# Mutating a minibinder against a Micromonospora acetyltransferase

A tryptophan, with its broad indole ring, sits in a helix of our target, an acetyltransferase (GNAT) family protein from Micromonospora. It belongs to a site built from helices, strands and loops, and we approach that site with a 65-residue minibinder.

Target sequence: MGVFVVDKPDRPGELAACAVGTIDRRLGGPTNPSGLTGYVYNVVTDPGCRRRGYSRACLEALLEWFAGRGVRKIDLRASADGEPLYRSLGFVAVSGPTMRLNLPPR

Starting binder: MKVYQLELEPGPEGKVILPFSNGKAIWDTKTGELTRSKPKFPPEQEEAISAFERFMKFLDKNLNN

The predicted pose of the binder on its target:
Amino acid sequence: MGVFVVDKPDRPGELAACAVGTIDRRLGGPTNPSGLTGYVYNVVTDPGCRRRGYSRACLEALLEWFAGRGVRKIDLRASADGEPLYRSLGFVAVSGPTMRLNLPPR
Amino acid sequence: MKVYQLELEPGPEGKVILPFSNGKAIWDTKTGELTRSKPKFPPEQEEAISAFERFMKFLDKNLNN
């Protein structure tokens, strides 16, 4: 998994923001011949560092990392707070609910 | 503004691994403990281990899983 971080400018031992991504390998198809899919998660900004472009910088580096690895399809689950940033980077909403099944331990 | 890059791997039983060609560092998400496959690494790898530890602590503080 790729992890991208930015230090606080006045406290280099502390992080201002991060972004994390993974690459999943699936069967290829007409719209995604490589079968590679990127997923973005843990886009986090320290509360005191918001609206200064730190999360955007982490995301831009993560997107370049995906591109360098041949990933063209990139998914995420947007929070309300993050959605304007993701749209500014070219993300668009897709249809269909996210669903989860929790299987019991064996 | 400098963006630092890490490549991390999942380990067994809630561990996170920072792999190198010459060893690894391991974070235990249950205990918050960092361990190393050897006592010292080259300076660039020691910087990566420091960033790894700061990242894991940052995630724990923010509770974003």
């Amino acid at each position: 998994m790729g992890v991208f971080v930015v230090d606080k400018p006045d406290r280099p031992g502390e992080l201002a923001a991060c972004a994390v991504g993974t690459i999943d390998r699936r069967l290829g198809g007409p719209t995604n011949p490589s079968g590679l899919t990127g997923y973005v998660y843990n886009v986090v900004t320290d509360p005191g560092c918001r609206r200064r472009g730190y999360s955007r910088a982490c995301l831009e580096a993560l997107l370049e990392w995906f591109a360098g690895r041949g990933v063209r399809k990139i998914d995420l689950r947007a929070s309300a707070d993050g959605e304007p940033l993701y749209r500014s980077l070219g993300f668009v909403a897709v249809s269909g609910p996210t669903m989860r099944l929790n299987l019991p331990p064996r | 503004m400098k963006v630092y890059q890490l490549e991390l791997e999942p380990g067994p039983e809630g561990k996170v691994i920072l792999p190198f060609s010459n060893g690894k560092a391991i974070w235990d998400t249950k205990t918050g403990e960092l361990t190393r496959s050897k006592p010292k690494f080259p300076p660039e790898q020691e910087e990566a281990i420091s960033a790894f530890e700061r990242f894991m602590k940052f995630l724990d503080k923010n509770l974003n899983n």

All the structures here are computer models, and every effect on binding is predicted from them rather than measured. Each design carries one mutation and is compared with the parent sequence, meaning the best design up to that point.

## Design 1: M1P

Problem: Sort M1P, at the binder's N-terminus, into one of three bins: stronger binder, weaker binder, or no change.

Solution: Stronger binder, by prediction. The binder's Met1 rests against the target's Val6, Tyr54 and Ala57, and proline keeps the same partners. The contacts alone do not explain the gain, though a rigid ring may cover this nonpolar patch with less flexibility to lose. M1P joins the parent sequence.

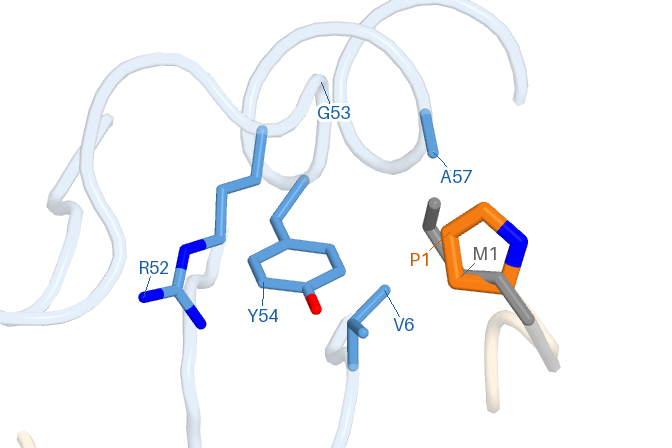
M1P, with the old side chain in gray, the new one in orange, and the target's Val6, Arg52, Gly53, Tyr54 and Ala57 in blue. Throughout, dashed lines are the polar contacts of just the one model drawn; the text goes by what most predictions agree on, which may be fewer bonds.

## Design 2: P10L

Problem: In what direction, if any, would P10L, in the binder's first strand, move binding?

Solution: Upward, the model predicts. Pro10 has no lasting contact with the target, whereas leucine reaches the target's Met1. That contact may help, but so may simply removing proline, which lacks a backbone NH and fits poorly in most strands. P10L is carried forward.

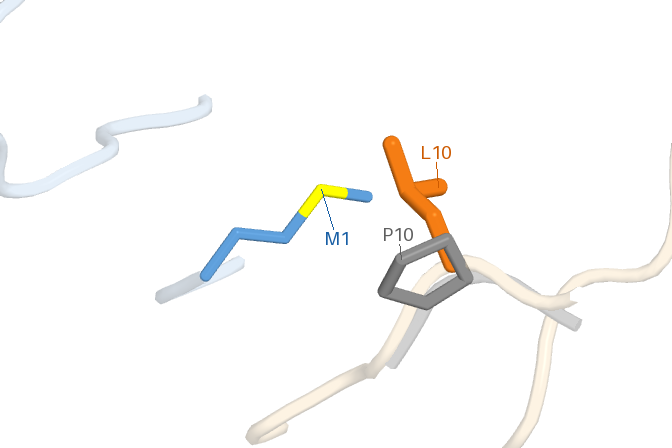
P10L beside the target's Met1.

## Design 3: F58P

Problem: Would F58P, in the binder's helix, bind the target more weakly than the parent sequence, or more strongly?

Solution: Far more weakly, by prediction. Phe58 spreads across the target's Leu15, Ala16, Ala17, Cys18, Val44 and Asp46, and proline holds none of them. The binder shifts: its Arg54 and Leu59 pick up the target's Glu14 and Leu15, while its Pro1 and Asn62 leave the target's Ala57 and Val44. Losing the ring probably removes an anchor, and proline may also distort the helix. Phe58 stays.

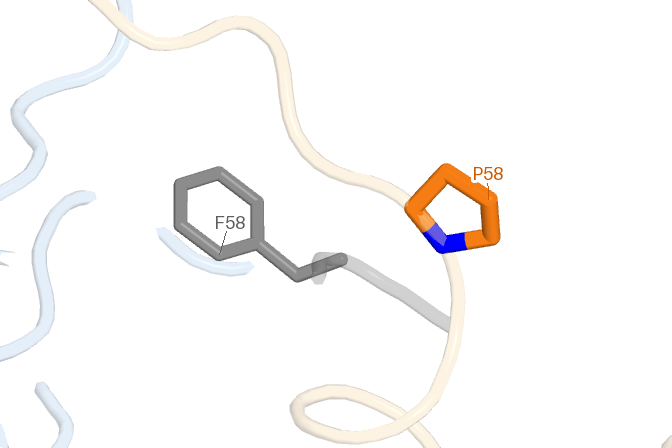
F58P, with the old binder laid onto the new pose and no target residue near enough to draw.

## Design 4: K40S

Problem: Should we worry that K40S, in a binder loop, might wreck binding?

Solution: No, it seems to leave predicted binding alone. Neither lysine nor serine makes steady contact with the target, so the lost charge presumably has little bearing on the interface. The parent sequence keeps Lys40.

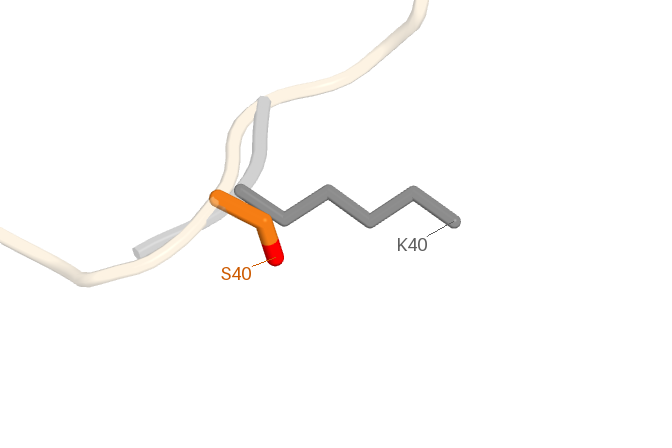
K40S, with no target residue within drawing range.

## Design 5: F55Y

Problem: Which bin takes F55Y, in the binder's helix: stronger, weaker, or no change?

Solution: Weaker, according to the model. Phe55 nestles among the target's Val3, Val5, Leu15, Cys18 and Val20, and tyrosine retains all but Leu15. The likely trouble is its hydroxyl, which is costly to bury among nonpolar side chains without a hydrogen-bond partner. We keep Phe55.

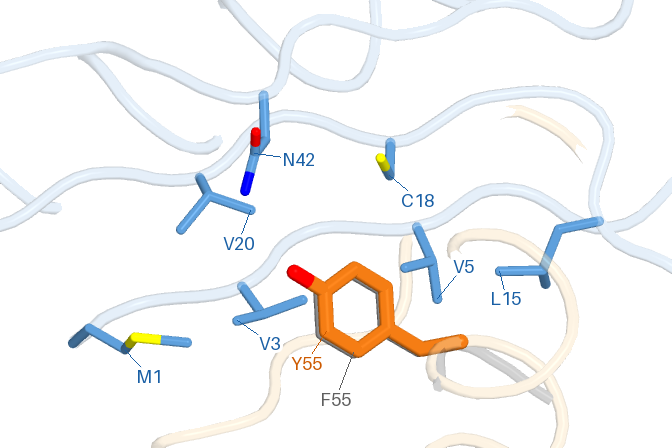
F55Y among the target's Met1, Val3, Val5, Leu15, Cys18, Val20 and Asn42.

## Design 6: Q5L

Problem: Which way, if at all, would Q5L, in the binder's first strand, move binding?

Solution: Downward, in the prediction. Gln5 lies against the target's Phe4, and leucine adds the target's Gly2 and Trp65. Meanwhile, the binder's Leu6 loses its packing with the target's Val3, and the binder's Glu7 loses its packing with that same Trp65. Leucine may therefore be gaining contacts at its neighbors' expense. Gln5 remains.

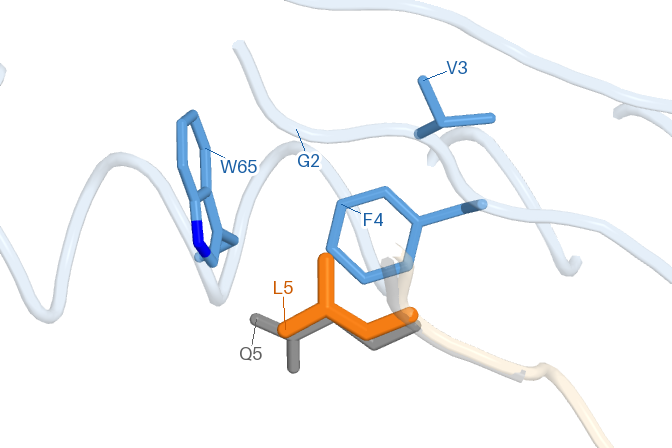
Q5L with the target's Gly2, Val3, Phe4 and Trp65.

## Design 7: A51L

Problem: Would A51L, in the binder's helix, bind more weakly than the parent sequence, or more strongly?

Solution: More strongly, most likely, going by the model. Ala51 has no steady partner, but leucine extends to the target's Val5, plausibly filling space that a methyl group leaves open. The binder's Arg54 also gains a hydrogen bond to the backbone of the target's Gly13, although it loses the target's Leu15, and the binder's Leu6 stops packing against the target's Val3. A51L enters the parent sequence.

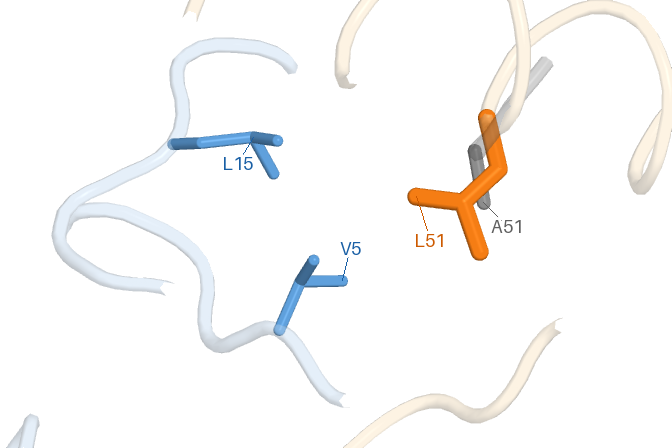
A51L near the target's Val5 and Leu15.

## Design 8: L10R

Problem: Is there reason to fear that L10R, in the binder's first strand, might spoil binding?

Solution: No, predicted binding is about the same. Leucine sits against the target's Met1, while arginine only grazes it. Since loosening that contact costs so little, the earlier gain here probably owes more to removing proline than to leucine itself. Leu10 is retained.

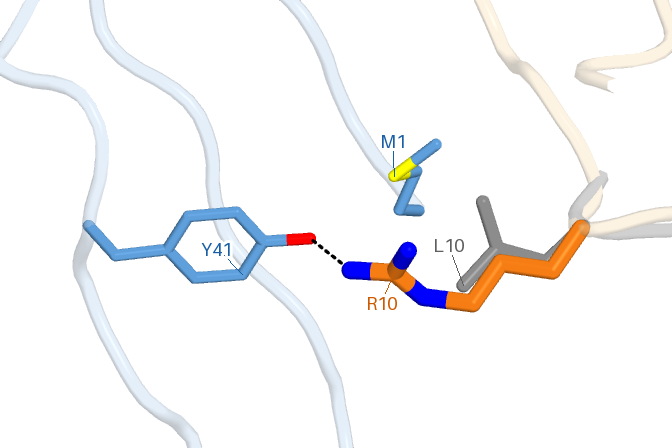
L10R with the target's Met1 and Tyr41.

## Design 9: E44K

Problem: Sort E44K, in the binder's helix: stronger binder, weaker binder, or no change?

Solution: No appreciable change is predicted. The mutation reverses a charge, but neither side chain engages the target, so there is no salt bridge across the interface to make or break. Glu44 stays.

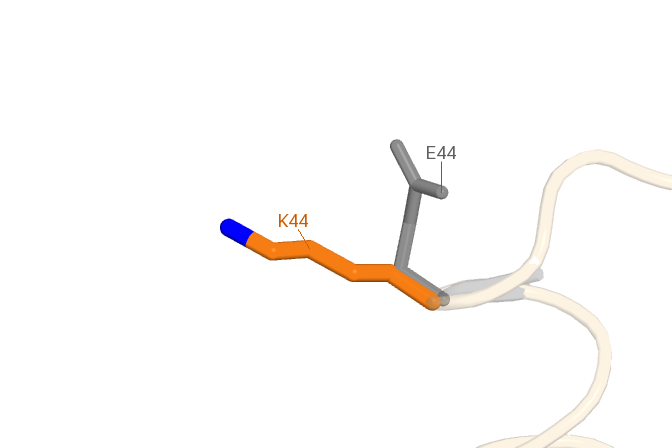
E44K, with no target residue close enough to show.

## Design 10: I26V

Problem: In what direction, if any, would I26V, in the binder's third strand, shift binding?

Solution: In neither; predicted binding stays put. Neither residue has a steady target contact. Both are beta-branched and suit a strand, so trimming one carbon probably leaves the fold undisturbed. We keep Ile26.

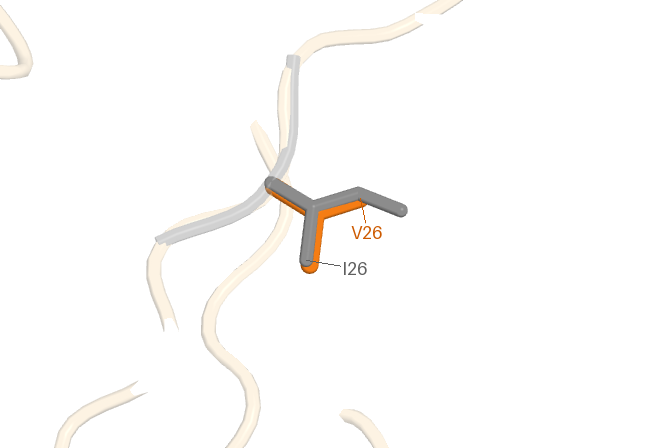
I26V, with no target residue near enough to appear.

## Design 11: L6H

Problem: Would L6H, in the binder's first strand, make a weaker or a stronger binder than the parent sequence?

Solution: A much weaker one, the model predicts. Leucine and histidine both form a backbone hydrogen bond with the target's Val3, so the contacts do not account for the drop. One possibility is that leucine supports the nonpolar packing around the paired strands, where a polar imidazole fits badly. Leu6 remains.

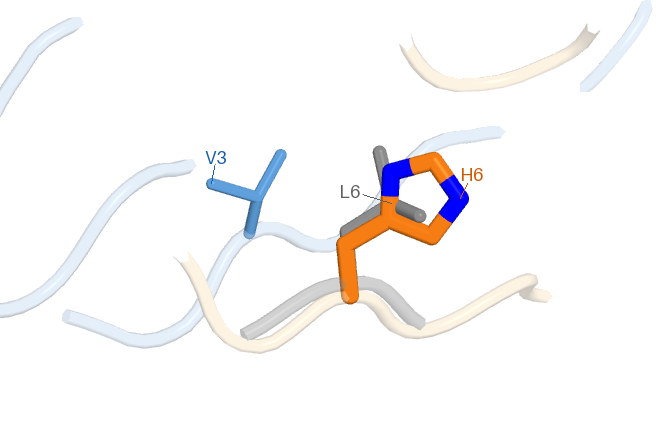
L6H beside the target's Val3.

## Design 12: F58L

Problem: Should we worry that F58L, in the binder's helix, might wreck binding?

Solution: Yes, binding is predicted to worsen sharply. Leucine still touches the target's Leu15 and Cys18 but gives up Ala16, Ala17, Val44 and Asp46. Because leucine is comfortable in a helix, backbone distortion is an unlikely cause. Taken with F58P, this suggests that the surface needs the breadth of the aromatic ring. Phe58 is kept.

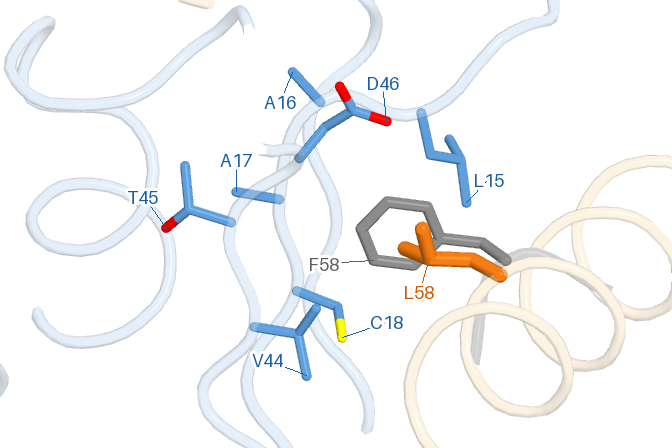
F58L with the target's Leu15, Ala16, Ala17, Cys18, Val44, Thr45 and Asp46.

## Design 13: N62L

Problem: Where does N62L, late in the binder's helix, belong: stronger, weaker, or no change?

Solution: No change, as modelled. Asparagine and leucine both lean on the target's Val44. Leucine looks the better chemical match for valine, but a contact near the end of the helix may be too exposed to reward it. Asn62 stays.

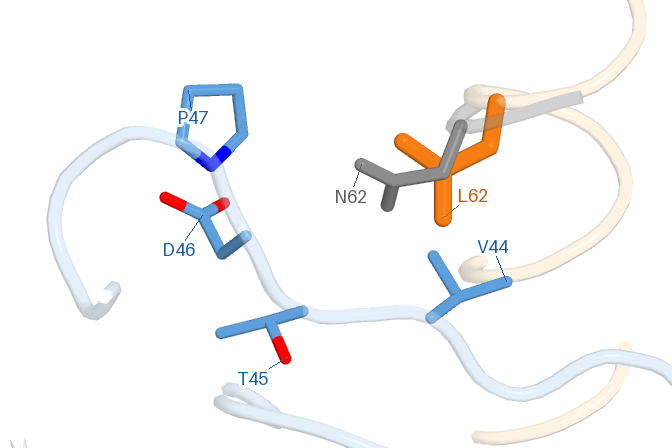
N62L near the target's Val44, Thr45, Asp46 and Pro47.

## Design 14: L63R

Problem: Which way, if any, would L63R, near the binder's C-terminus, move binding?

Solution: Neither way; the prediction holds about level. Leu63 only brushes the target's Asn42 and Val44, and arginine brushes Asn42 alone. Such glancing contacts probably contribute little, and a charge at the rim can remain in water. We retain Leu63.

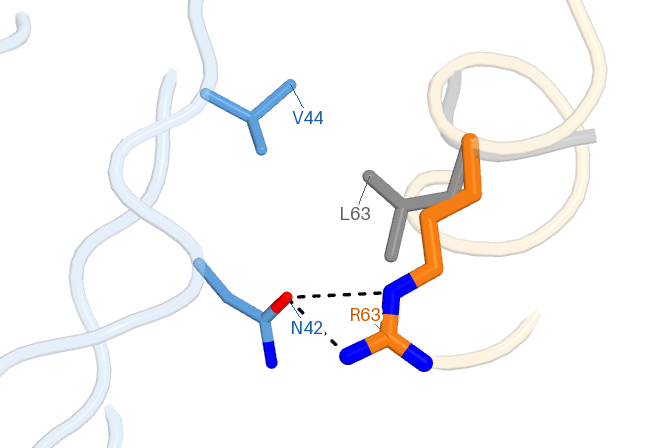
L63R with the target's Asn42 and Val44.

## Design 15: K2R

Problem: Would K2R, in the binder's N-terminal loop, bind more weakly than the parent sequence, or more strongly?

Solution: Probably neither; the two are predicted to be roughly equal. Both side chains are long and positive, and both residues make only faint contact with the target's Val5 and Val6. Lys2 remains.

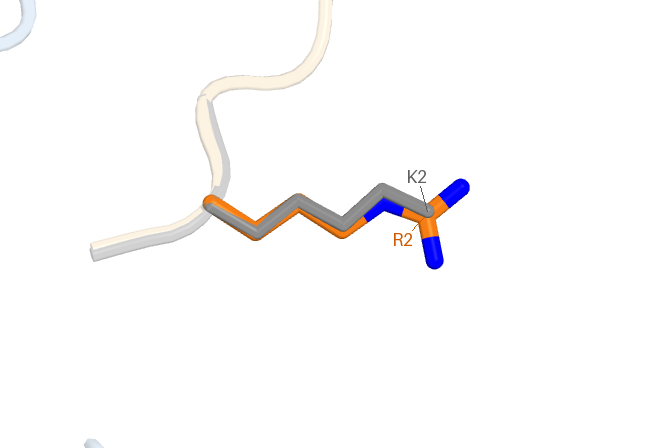
K2R, with no target residue close enough to be drawn.

## Design 16: R54Q

Problem: Should we be concerned that R54Q, in the binder's helix, might damage binding?

Solution: No, predicted binding hardly moves. Arg54 forms a salt bridge with the target's Asp7, and both touches the target's Gly13 and hydrogen-bonds to its backbone. Glutamine gives up the polar links and lies against the target's Gly13 and Leu15. That packing may compensate, or competition from water may make the links worth little. Arg54 is kept.

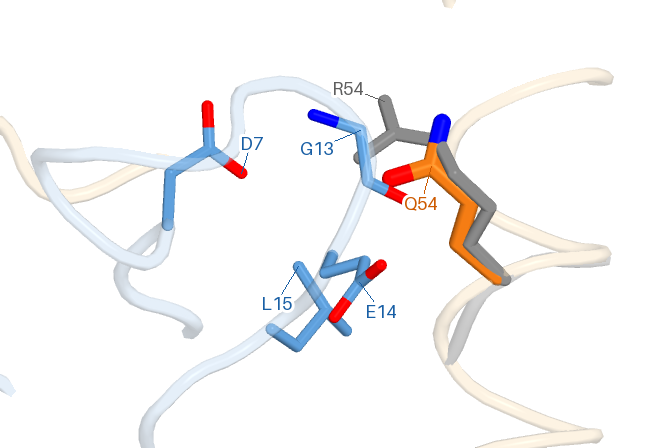
R54Q with the target's Asp7, Gly13, Glu14 and Leu15.

## Design 17: Y4K

Problem: Place Y4K, in the binder's first strand, in a bin: stronger, weaker, or no change.

Solution: No change, by prediction. The backbone hydrogen bond with the target's Val5 survives, and lysine adds a salt bridge to the target's Asp7. This position seems to work mainly through its backbone, with the new charge pair bringing no net benefit. Tyr4 stays.

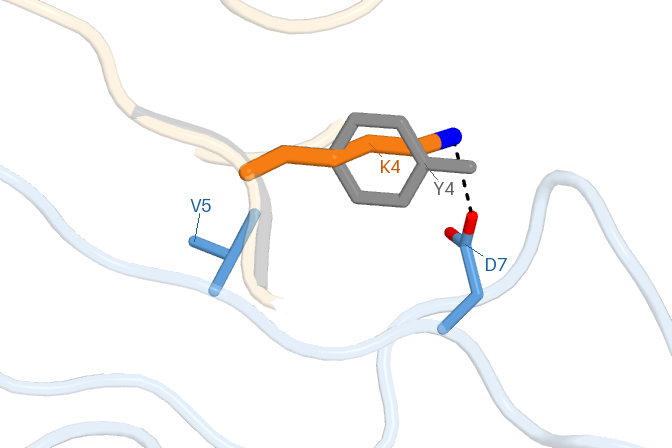
Y4K beside the target's Val5 and Asp7.

## Design 18: L51R

Problem: In what direction, if any, would L51R, in the binder's helix, move binding?

Solution: No direction; modelled binding stays about the same. Arginine keeps leucine's contact with the target's Val5 and adds a salt bridge to its Asp7. The binder's Arg54 switches its hydrogen bond from the backbone of the target's Gly13 to that of Pro12, and the binder's Phe55 picks up the target's Leu15. Arginine's hydrocarbon stem apparently stands in for leucine, suggesting that reach is what counts here. We keep Leu51.

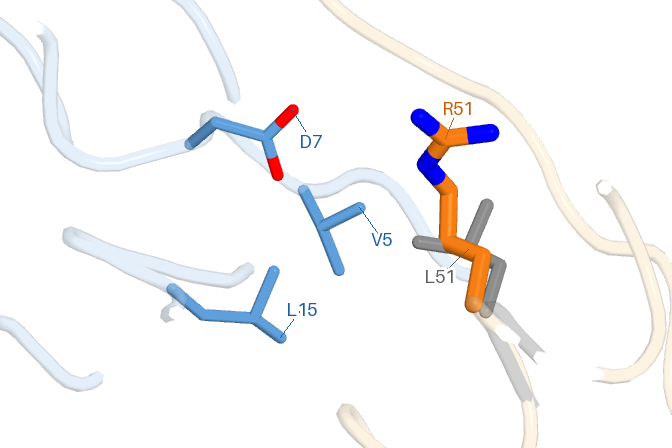
L51R with the target's Val5, Asp7 and Leu15.

## What this target wants from a binder

The best design overall combines M1P, P10L and A51L. It is predicted to bind far better than the starting binder, and its interface is modelled with confidence.

Final binder: PKVYQLELELGPEGKVILPFSNGKAIWDTKTGELTRSKPKFPPEQEEAISLFERFMKFLDKNLNN

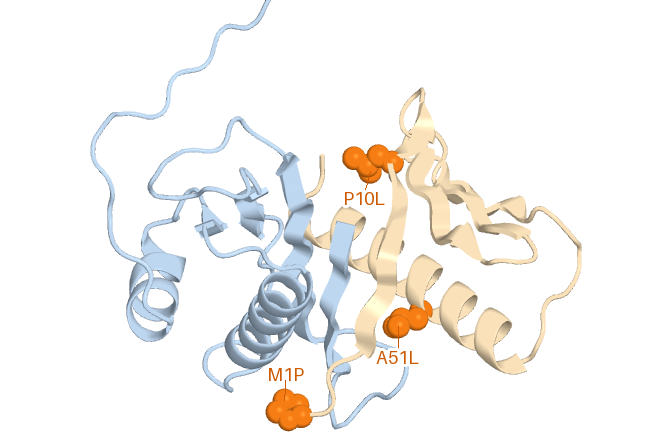
The final complex, with the target in pale blue, the binder in pale orange, and the side chains that differ from the start as orange spheres.

The predictions favor, first, a binder strand that pairs with the target's N-terminal strand. The binder's Tyr4, Leu6 and Leu8 make backbone hydrogen bonds with the target's Val5, Val3 and Met1, respectively. Along this stretch of the binder, position 1 favors proline over methionine, position 5 glutamine over leucine, and position 6 leucine far over histidine. Position 10 accepts leucine or arginine and does worse with proline. The binder's Val3 covers the target's Phe4, Ala57 and Ala61, and its Glu7 engages the target's Trp65 and Arg69, although neither position is tested here.

They favor, second, a helix that lays nonpolar side chains on the target. The binder's position 58 calls for the broad ring of phenylalanine, spanning the target's Leu15 to Cys18, Val44 and Asp46. Position 55 prefers phenylalanine against the target's Val3, Cys18 and Val20, and position 51 wants a side chain long enough to reach the target's Val5.

The changes to avoid are a smaller residue at binder position 58, a polar ring at 6, a hydroxyl at 55 and leucine at 5. Adding or removing salt bridges to the target's Asp7 makes little predicted difference, as do the mutations tried at the rim or away from the interface. The models point instead to a paired strand and well-fitted nonpolar packing.